The starting design is a 112-residue nanobody modelled against a coiled-coil protein from Legionella spiritensis. All structures here are computed, and every verdict on binding comes from those calculations rather than from experiment.

Target sequence: MGMGDIDELKDQQNEWDQVINKTEKLKEETLKTMLRLRKEISSLSQLKKKFPESRKIDDRMIECDKLLEDSTEILNDINKKLPEFQKQKEALEPFIKKYSESTESQPDSLKP

Starting nanobody: EVQLVESGGGLVQAGGSLRLSCVASGIDVELTPMAWYRQPPGNERDWVATILASITRYADSVKGRFTVSRDNAKNTLYLQMNSLEPEDTATYYCWDASRSIWGQGTLVTVSS

Computed backbone of the complex, before any changes:
């Protein structure tokens, strides 16, 4: 394992960091959207009491429900994938540590 | 702060095509649930399309004619409109679903 090999491992770790960070940010944005949609549905339900035959209120409630369903699907996917991404990143740590220690005092290429 | 700026509207003949742009600042379009709405003259805003991560949805009236997409490098959301009809005449708005922030709109006029 040469000097270029540890740089490749660090690059892979950085790529996982970027994927994890983007995924966490998408989770935050999705949760914000879900909260706003639930609040809007609640407001529309109150407004429906005043205008019970309004197709515009009904149509908007349907739109909100569809967006909420899509948001839930995305959130479920994130919750499945995020732990796997973190596992992939963490799997690189022992190799990076071992190579760094071997390069400084006992190069790894001399041991196997 | 979040700002959304639509552009690309104009006068087009029926059957024509037009691409609208929504340049965003203060958010990442890649990571933010976003939508296109339109307001026909003298009418309320109607939903057109939504993009949420990998999920896209379209109103029945525009399915197969309109396509939403992103350019993450330019932080821009697009609406490609094909086979335009006079009924598509409206001011088009992009929308950040997580913050409920609207752009200023861009006018599309479809003539016969």
């Amino acid at each position: 394992m040469g000097m270029g090999d540890i740089d490749e491992l660090k690059d892979q770790q950085n790529e996982w960091d970027q994927v994890i960070n983007k995924t966490e940010k998408l989770k935050e944005e999705t949760l914000k959207t879900m909260l706003r949609l639930r609040k809007e549905i609640s407001s529309l339900s109150q407004l429906k009491k005043k205008f019970p035959e309004s197709r515009k209120i009904d149509d908007r409630m349907i739109e909100c429900d569809k967006l909420l369903e899509d948001s839930t699907e995305i959130l479920n996917d994130i919750n499945k994938k995020l732990p796997e991404f973190q596992k992939q990143k963490e799997a690189l740590e022992p190799f990076i540590k071992k190579y760094s220690e071997s390069t400084e005092s006992q190069p790894d290429s001399l041991k196997p | 702060e979040v700002q959304l700026v639509e552009s690309g509207g104009g006068l087009v003949q029926a059957g024509g095509s037009l691409r609208l742009s929504c340049v965003a600042s203060g958010i990442d379009v890649e990571l933010t649930p976003m939508a296109w709405y339109r307001q026909p003259p003298g009418n309320e805003r109607d939903w057109v399309a939504t993009i949420l991560a990998s999920i896209t949805r379209y109103a029945d009236s525009v399915k197969g004619r309109f396509t939403v997409s992103r350019d993450n490098a330019k932080n821009t959301l697009y609406l490609q409109m094909n086979s335009l009809e006079p009924e598509d005449t409206a001011t088009y708005y992009c929308w950040d679903a997580s913050r409920s922030i609207w752009g200023q709109g861009t006018l599309v006029t479809v003539s016969s």

Numbering runs sequentially along each chain, not by an antibody scheme. The nanobody lies across two helical stretches of the target. CDR1 and CDR3 meet the stretch from target Lys22 to Arg36, while CDR2 and several framework residues mostly meet the one from target Lys56 to Ile74. Each candidate carries mutations in the nanobody and is compared with the parent, meaning the best design so far.

## Candidate 1: Leu31 to Arg

Leu31, in CDR1, rests against target Lys22 and Lys25. Arginine here is predicted to be severely damaging, and the parent stays. The model cannot place this variant reliably, so there are no new contacts to read. A positive charge beside two lysines is a plausible cause.

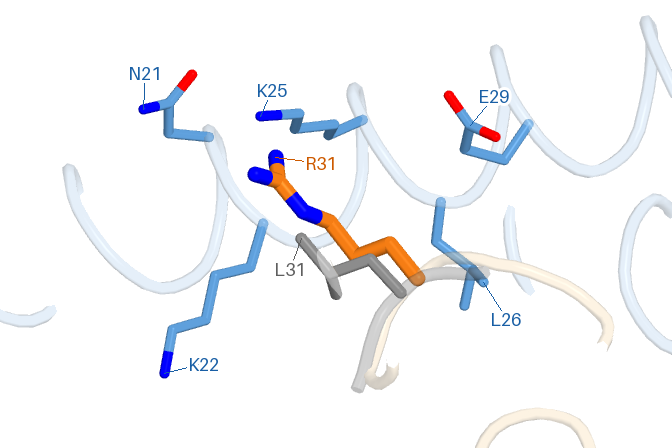
Leu31 to Arg, laid onto the parent's pose near target Lys22, Lys25 and Glu29, with the old side chain gray, the new one orange and target residues blue. Dashes in these pictures mark polar contacts in a single prediction; some don't hold up in repeat predictions, and the text doesn't count them.

## Candidate 2: Pro33 to Gly

Pro33, also in CDR1, touches target Glu29 and Thr33. With glycine the modelled interaction gets stronger, and this becomes the parent. Gly33 makes no consistent contact itself, but binder Trp95 takes over from binder Thr50 against target Leu67. Removing proline's backbone constraint may let the loops settle more comfortably.

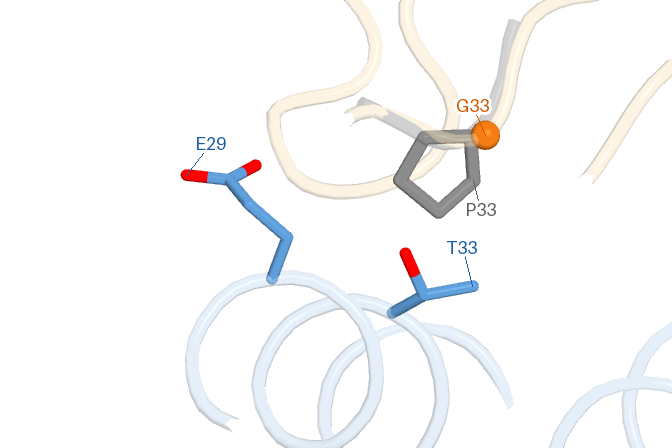
Pro33 to Gly, with target Glu29 and Thr33.

## Candidate 3: Ser100 to Asn

In the parent, Ser100 of CDR3 lies against target Arg36. The mutation is expected to hurt and is dropped. Asn100 still touches Arg36, and binder Asp96 is no longer close to the like charge of target Glu29, so the contacts do not explain the loss.

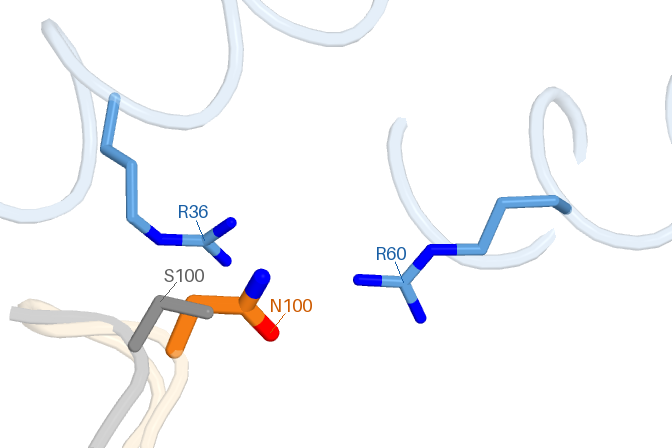
Ser100 to Asn, with target Arg36 and Arg60.

## Candidate 4: Ile55 to Lys

Ile55, in CDR2, contacts target Asp70, Glu73 and Ile74. Lysine is predicted to be tolerated but no improvement, so the parent stands. Lys55 keeps those contacts and adds a salt bridge to Glu73, while binder Thr50 returns to target Leu67. The bridge may only repay the cost of pulling charged groups partly out of water.

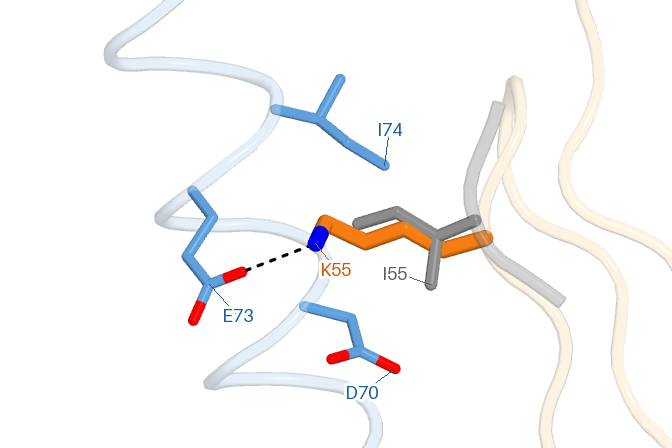
Ile55 to Lys, with target Asp70, Glu73 and Ile74.

## Candidate 5: Glu30 to Ser

Glu30 of CDR1 forms a salt bridge with target Lys22. Serine is expected to reduce affinity, and the glutamate stays. Ser30 only grazes target Lys22 and Leu26. It is short and uncharged, so the missing bridge is the likely reason.

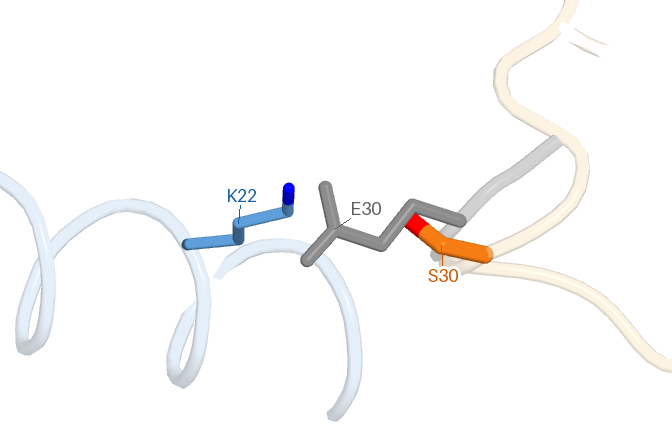
Glu30 to Ser, with target Lys22.

## Candidate 6: Leu31 to Arg with Gly33 in place

In this parent, Leu31 touches target Leu26 as well as Lys22 and Lys25. Arginine is again predicted to be very harmful and is discarded. No dependable binding pose emerges, which suggests that the freer loop does not help a positive side chain fit among these lysines.

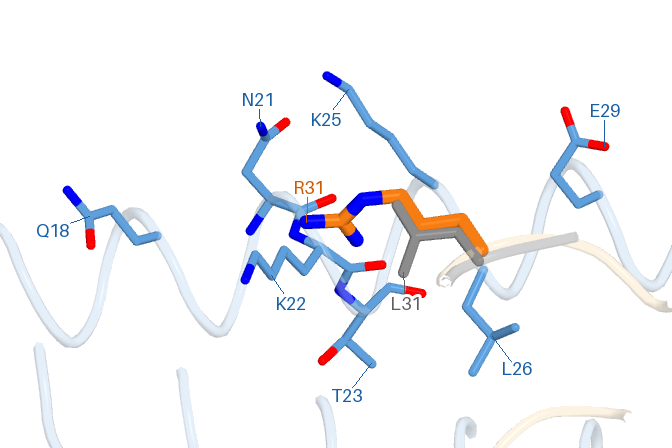
Leu31 to Arg, laid onto the parent's pose near target Lys22, Lys25, Leu26 and Glu29.

## Candidate 7: Arg99 to Lys

Arg99, in CDR3, makes a salt bridge with target Glu29 and sits near the positive target Lys32. Lysine is expected to hurt badly, so the parent is unchanged. The variant's position on the target is too uncertain to inspect. Since the charge is the same, arginine's reach and its flat guanidinium group, which can donate several hydrogen bonds, probably matter.

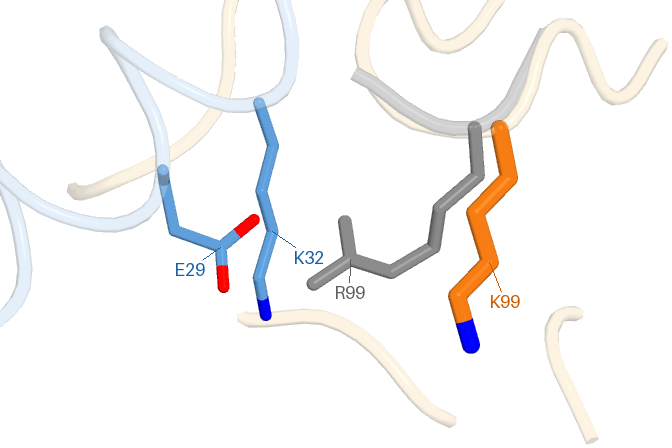
Arg99 to Lys, with target Glu29 and Lys32.

## Candidate 8: Ser98 to Ala

Ser98 of CDR3 hydrogen-bonds to target Glu29, touches target Lys32 and Thr33, and has a backbone hydrogen bond with Thr33. Alanine is predicted to be advantageous and is carried forward. Ala98 keeps the Lys32 contact and the backbone bond, and binder Thr32 now bonds to Glu29. The serine hydroxyl seems dispensable, and a methyl group may fit this spot more easily.

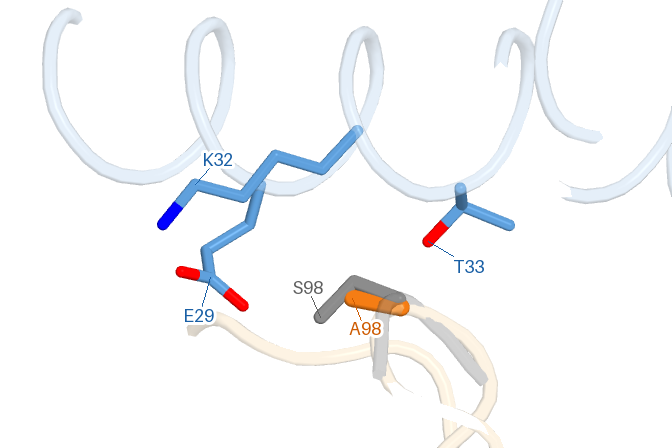
Ser98 to Ala, with target Glu29, Lys32 and Thr33.

## Candidate 9: Ala98 to Asn

Ala98 sits against target Lys32, with its backbone bonded to target Thr33. With asparagine the modelled interaction gets much weaker, and alanine stays. Asn98 hydrogen-bonds to target Glu29 and Thr33, but binder Thr32 loses its bond to Glu29 and binder Ser100 leaves target Arg36. The larger side chain probably displaces the loop.

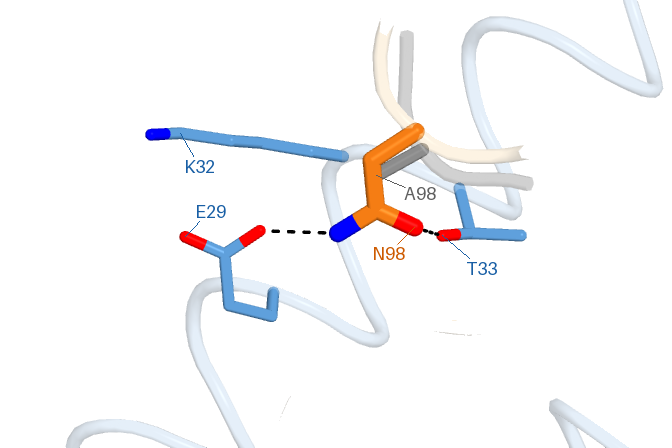
Ala98 to Asn, with target Glu29, Lys32 and Thr33.

## Candidate 10: Ala98 to Gln

Glutamine replaces the same alanine next to target Lys32 and Thr33. It is predicted to be highly damaging and is not kept. Gln98 touches both residues and bonds to target Glu29, again at the expense of binder Thr32, and its backbone bond shifts from Thr33 to target Arg36. This also looks like crowding, which a new hydrogen bond does not offset.

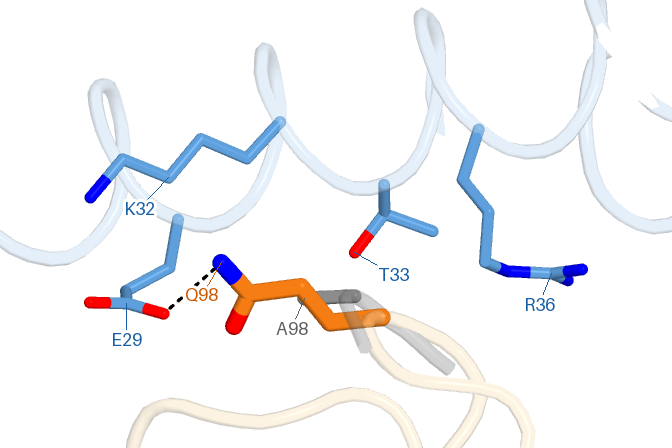
Ala98 to Gln, with target Glu29, Lys32, Thr33 and Arg36.

## Candidate 11: Leu52 to His and Ala98 to Leu

Leu52, in CDR2, contacts target Asp70, Ser71 and Ile74, while Ala98 meets target Lys32 and Thr33. The pair is expected to reduce affinity sharply, and neither is retained. His52 keeps Ile74 but trades the other two for a hydrogen bond with target Thr30. Leu98 moves its backbone bond to target Arg36, and binder Tyr37 loses its bond to target Arg60. Bulk at 98 is a suspect, but the two effects cannot be separated.

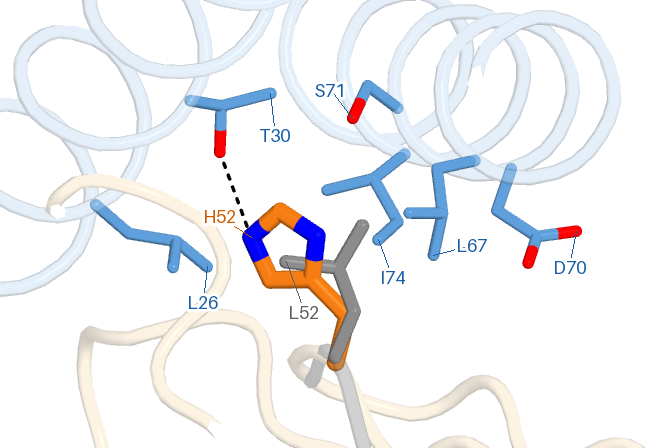
Leu52 to His, with target Thr30, Asp70, Ser71 and Ile74.

## Candidate 12: Leu31 to Phe and Thr32 to Val

In this parent's CDR1, Leu31 touches only target Lys25, and Thr32 hydrogen-bonds to target Glu29. Together the mutations are expected to enhance affinity, and both join the parent. Phe31 spreads across target Lys22, Lys25, Leu26 and Glu29, while Val32 leans on Glu29 without a hydrogen bond. Long charged side chains have greasy stems, which may suit these nonpolar replacements, though neither mutation can be credited alone.

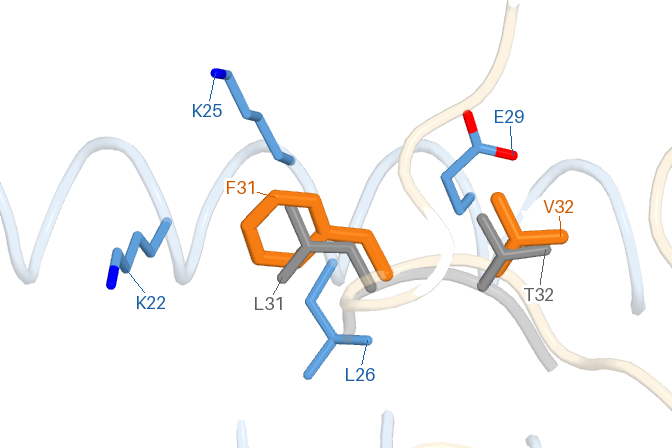
Leu31 to Phe and Thr32 to Val, with target Lys22, Lys25, Leu26 and Glu29.

## Candidate 13: Ile55 to Lys and Ser100 to Asp

Ile55 now touches target Asp70 and Ile74, and Ser100 touches target Arg36. The combination is predicted to be harmless, with no real gain, and the parent stays. Lys55 gives up Ile74 for salt bridges with target Asp70 and Glu73, possibly an even trade. Asp100 touches Arg36 without forming a bridge.

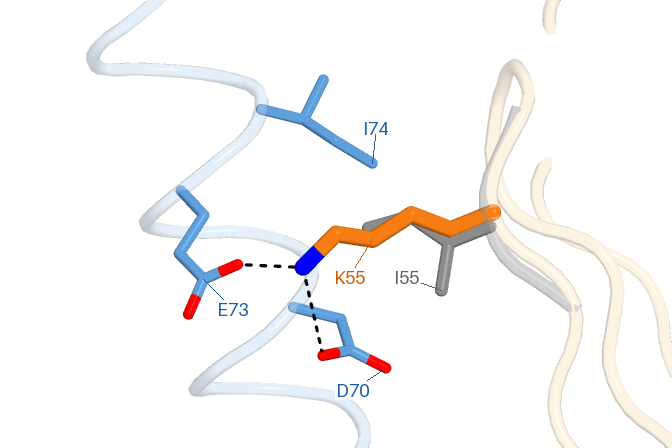
Ile55 to Lys, with target Asp70, Glu73 and Ile74.

## Candidate 14: Ser100 to Asp

This time only the serine beside target Arg36 changes. The modelled interaction stays about as strong, and serine is retained. Asp100 again makes contact without a salt bridge, a reminder that nearby opposite charges need not pair. The contacts do not show why aspartate is tolerated when asparagine, in an earlier parent, is not.

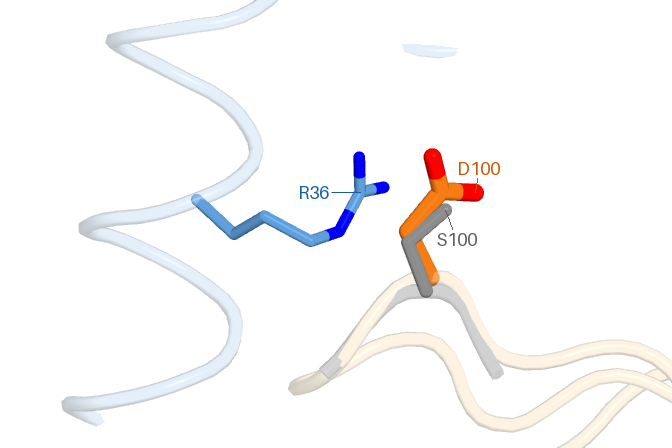
Ser100 to Asp, with target Arg36.

## Candidate 15: Leu52 to Met and Ala53 to Leu

Leu52 lies against target Asp70, Ser71 and Ile74, and its CDR2 neighbour Ala53 against target Leu26 and Ile74. The double mutation is predicted to be very harmful and is set aside. Met52 exchanges Ser71 for target Leu67, and Leu53 keeps alanine's partners. In CDR1, Glu30 loses its bridge to target Lys22 as Asp28 gains one to target Lys25. The added bulk may shift how the whole nanobody sits.

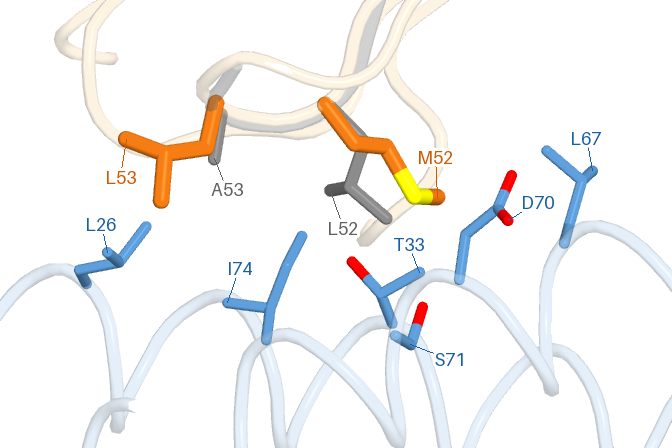
Leu52 to Met and Ala53 to Leu, with target Leu26, Leu67, Asp70, Ser71 and Ile74.

## Candidate 16: Gly33 to Leu and Ile55 to Lys

Gly33 has no lasting target contact, and Ile55 touches target Asp70 and Ile74. This pair is predicted to be helpful and becomes the parent. Leu33 reaches target Thr33 and Leu67, one on each helical stretch, and Lys55 bridges to target Asp70 and Glu73. Binder Tyr37 gains a hydrogen bond to target Glu63, while binder Leu52 and Ala53 shed some contacts.

Because Lys55 is neutral in earlier candidates, Leu33 is the likelier source of the gain, although it is never tried alone. Like glycine, it avoids proline's constraint, and it adds nonpolar contact too.

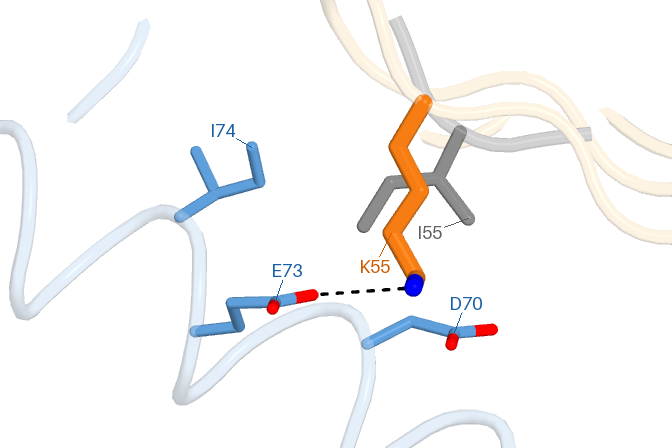
Ile55 to Lys, with target Asp70, Glu73 and Ile74.

## Candidate 17: Leu52 to Met

Leu52 now contacts only target Ile74. With methionine the modelled interaction gets weaker, so leucine stays. Met52 touches target Thr30 and Ser71 as well as Ile74, so lost contacts are not the explanation. Leucine's compact, branched shape may simply fit better than a flexible chain.

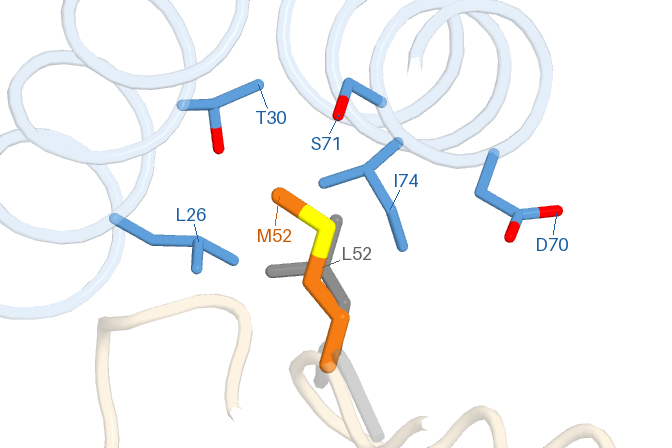
Leu52 to Met, with target Thr30, Ser71 and Ile74.

## Candidate 18: Ala53 to Ser

Ala53 rests against target Leu26. Serine is predicted to be tolerated without any benefit, and the parent is kept. Ser53 makes the same contact, and its hydroxyl is apparently small enough to disturb little.

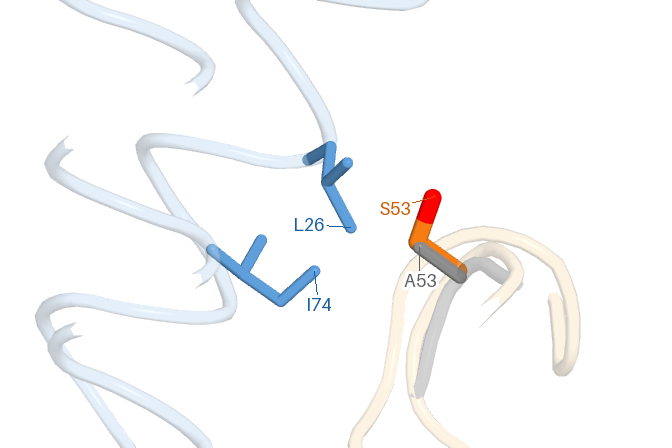
Ala53 to Ser, with target Leu26 and Ile74.

## What the predictions favor

The best design overall is candidate 16, which differs from the start by Leu31 to Phe, Thr32 to Val, Pro33 to Leu, Ile55 to Lys and Ser98 to Ala. Its interface is modelled with confidence, and it is predicted to bind far better than the starting nanobody.

Final nanobody: EVQLVESGGGLVQAGGSLRLSCVASGIDVEFVLMAWYRQPPGNERDWVATILASKTRYADSVKGRFTVSRDNAKNTLYLQMNSLEPEDTATYYCWDAARSIWGQGTLVTVSS

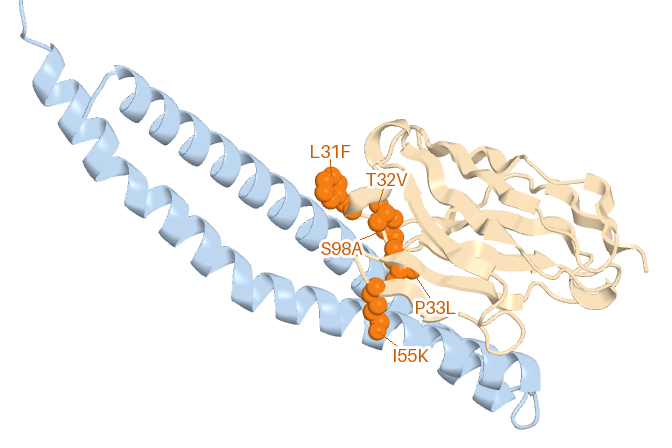
The whole final complex, with the target pale blue, the binder pale orange and side chains that differ from the start as orange spheres.

In CDR1, the predictions favor an acid at 30 for target Lys22, followed by nonpolar residues: Phe31 and Val32 over the target's Lys22 to Glu29 patch, and Leu33 reaching target Thr33 and Leu67. In CDR3, they favor alanine at 98, close against target Lys32 and Thr33, and specifically arginine at 99 for target Glu29.

In CDR2, leucine is the preferred residue at 52 beside target Ile74, and a small residue suffices at 53. Position 55 accepts either isoleucine or a lysine paired with target Asp70 and Glu73. Binder Tyr37, Glu44, Trp47, Arg57, Trp95 and Ala97 also contribute contacts, but are never varied.

The predictions argue against arginine at 31, proline at 33, lysine at 99, methionine at 52, asparagine at 100, side chains larger than alanine at 98, and removing the acid at 30. On this highly charged surface, an extra hydrogen bond or salt bridge is not enough by itself, and the predicted gains appear to come mainly from a better fit.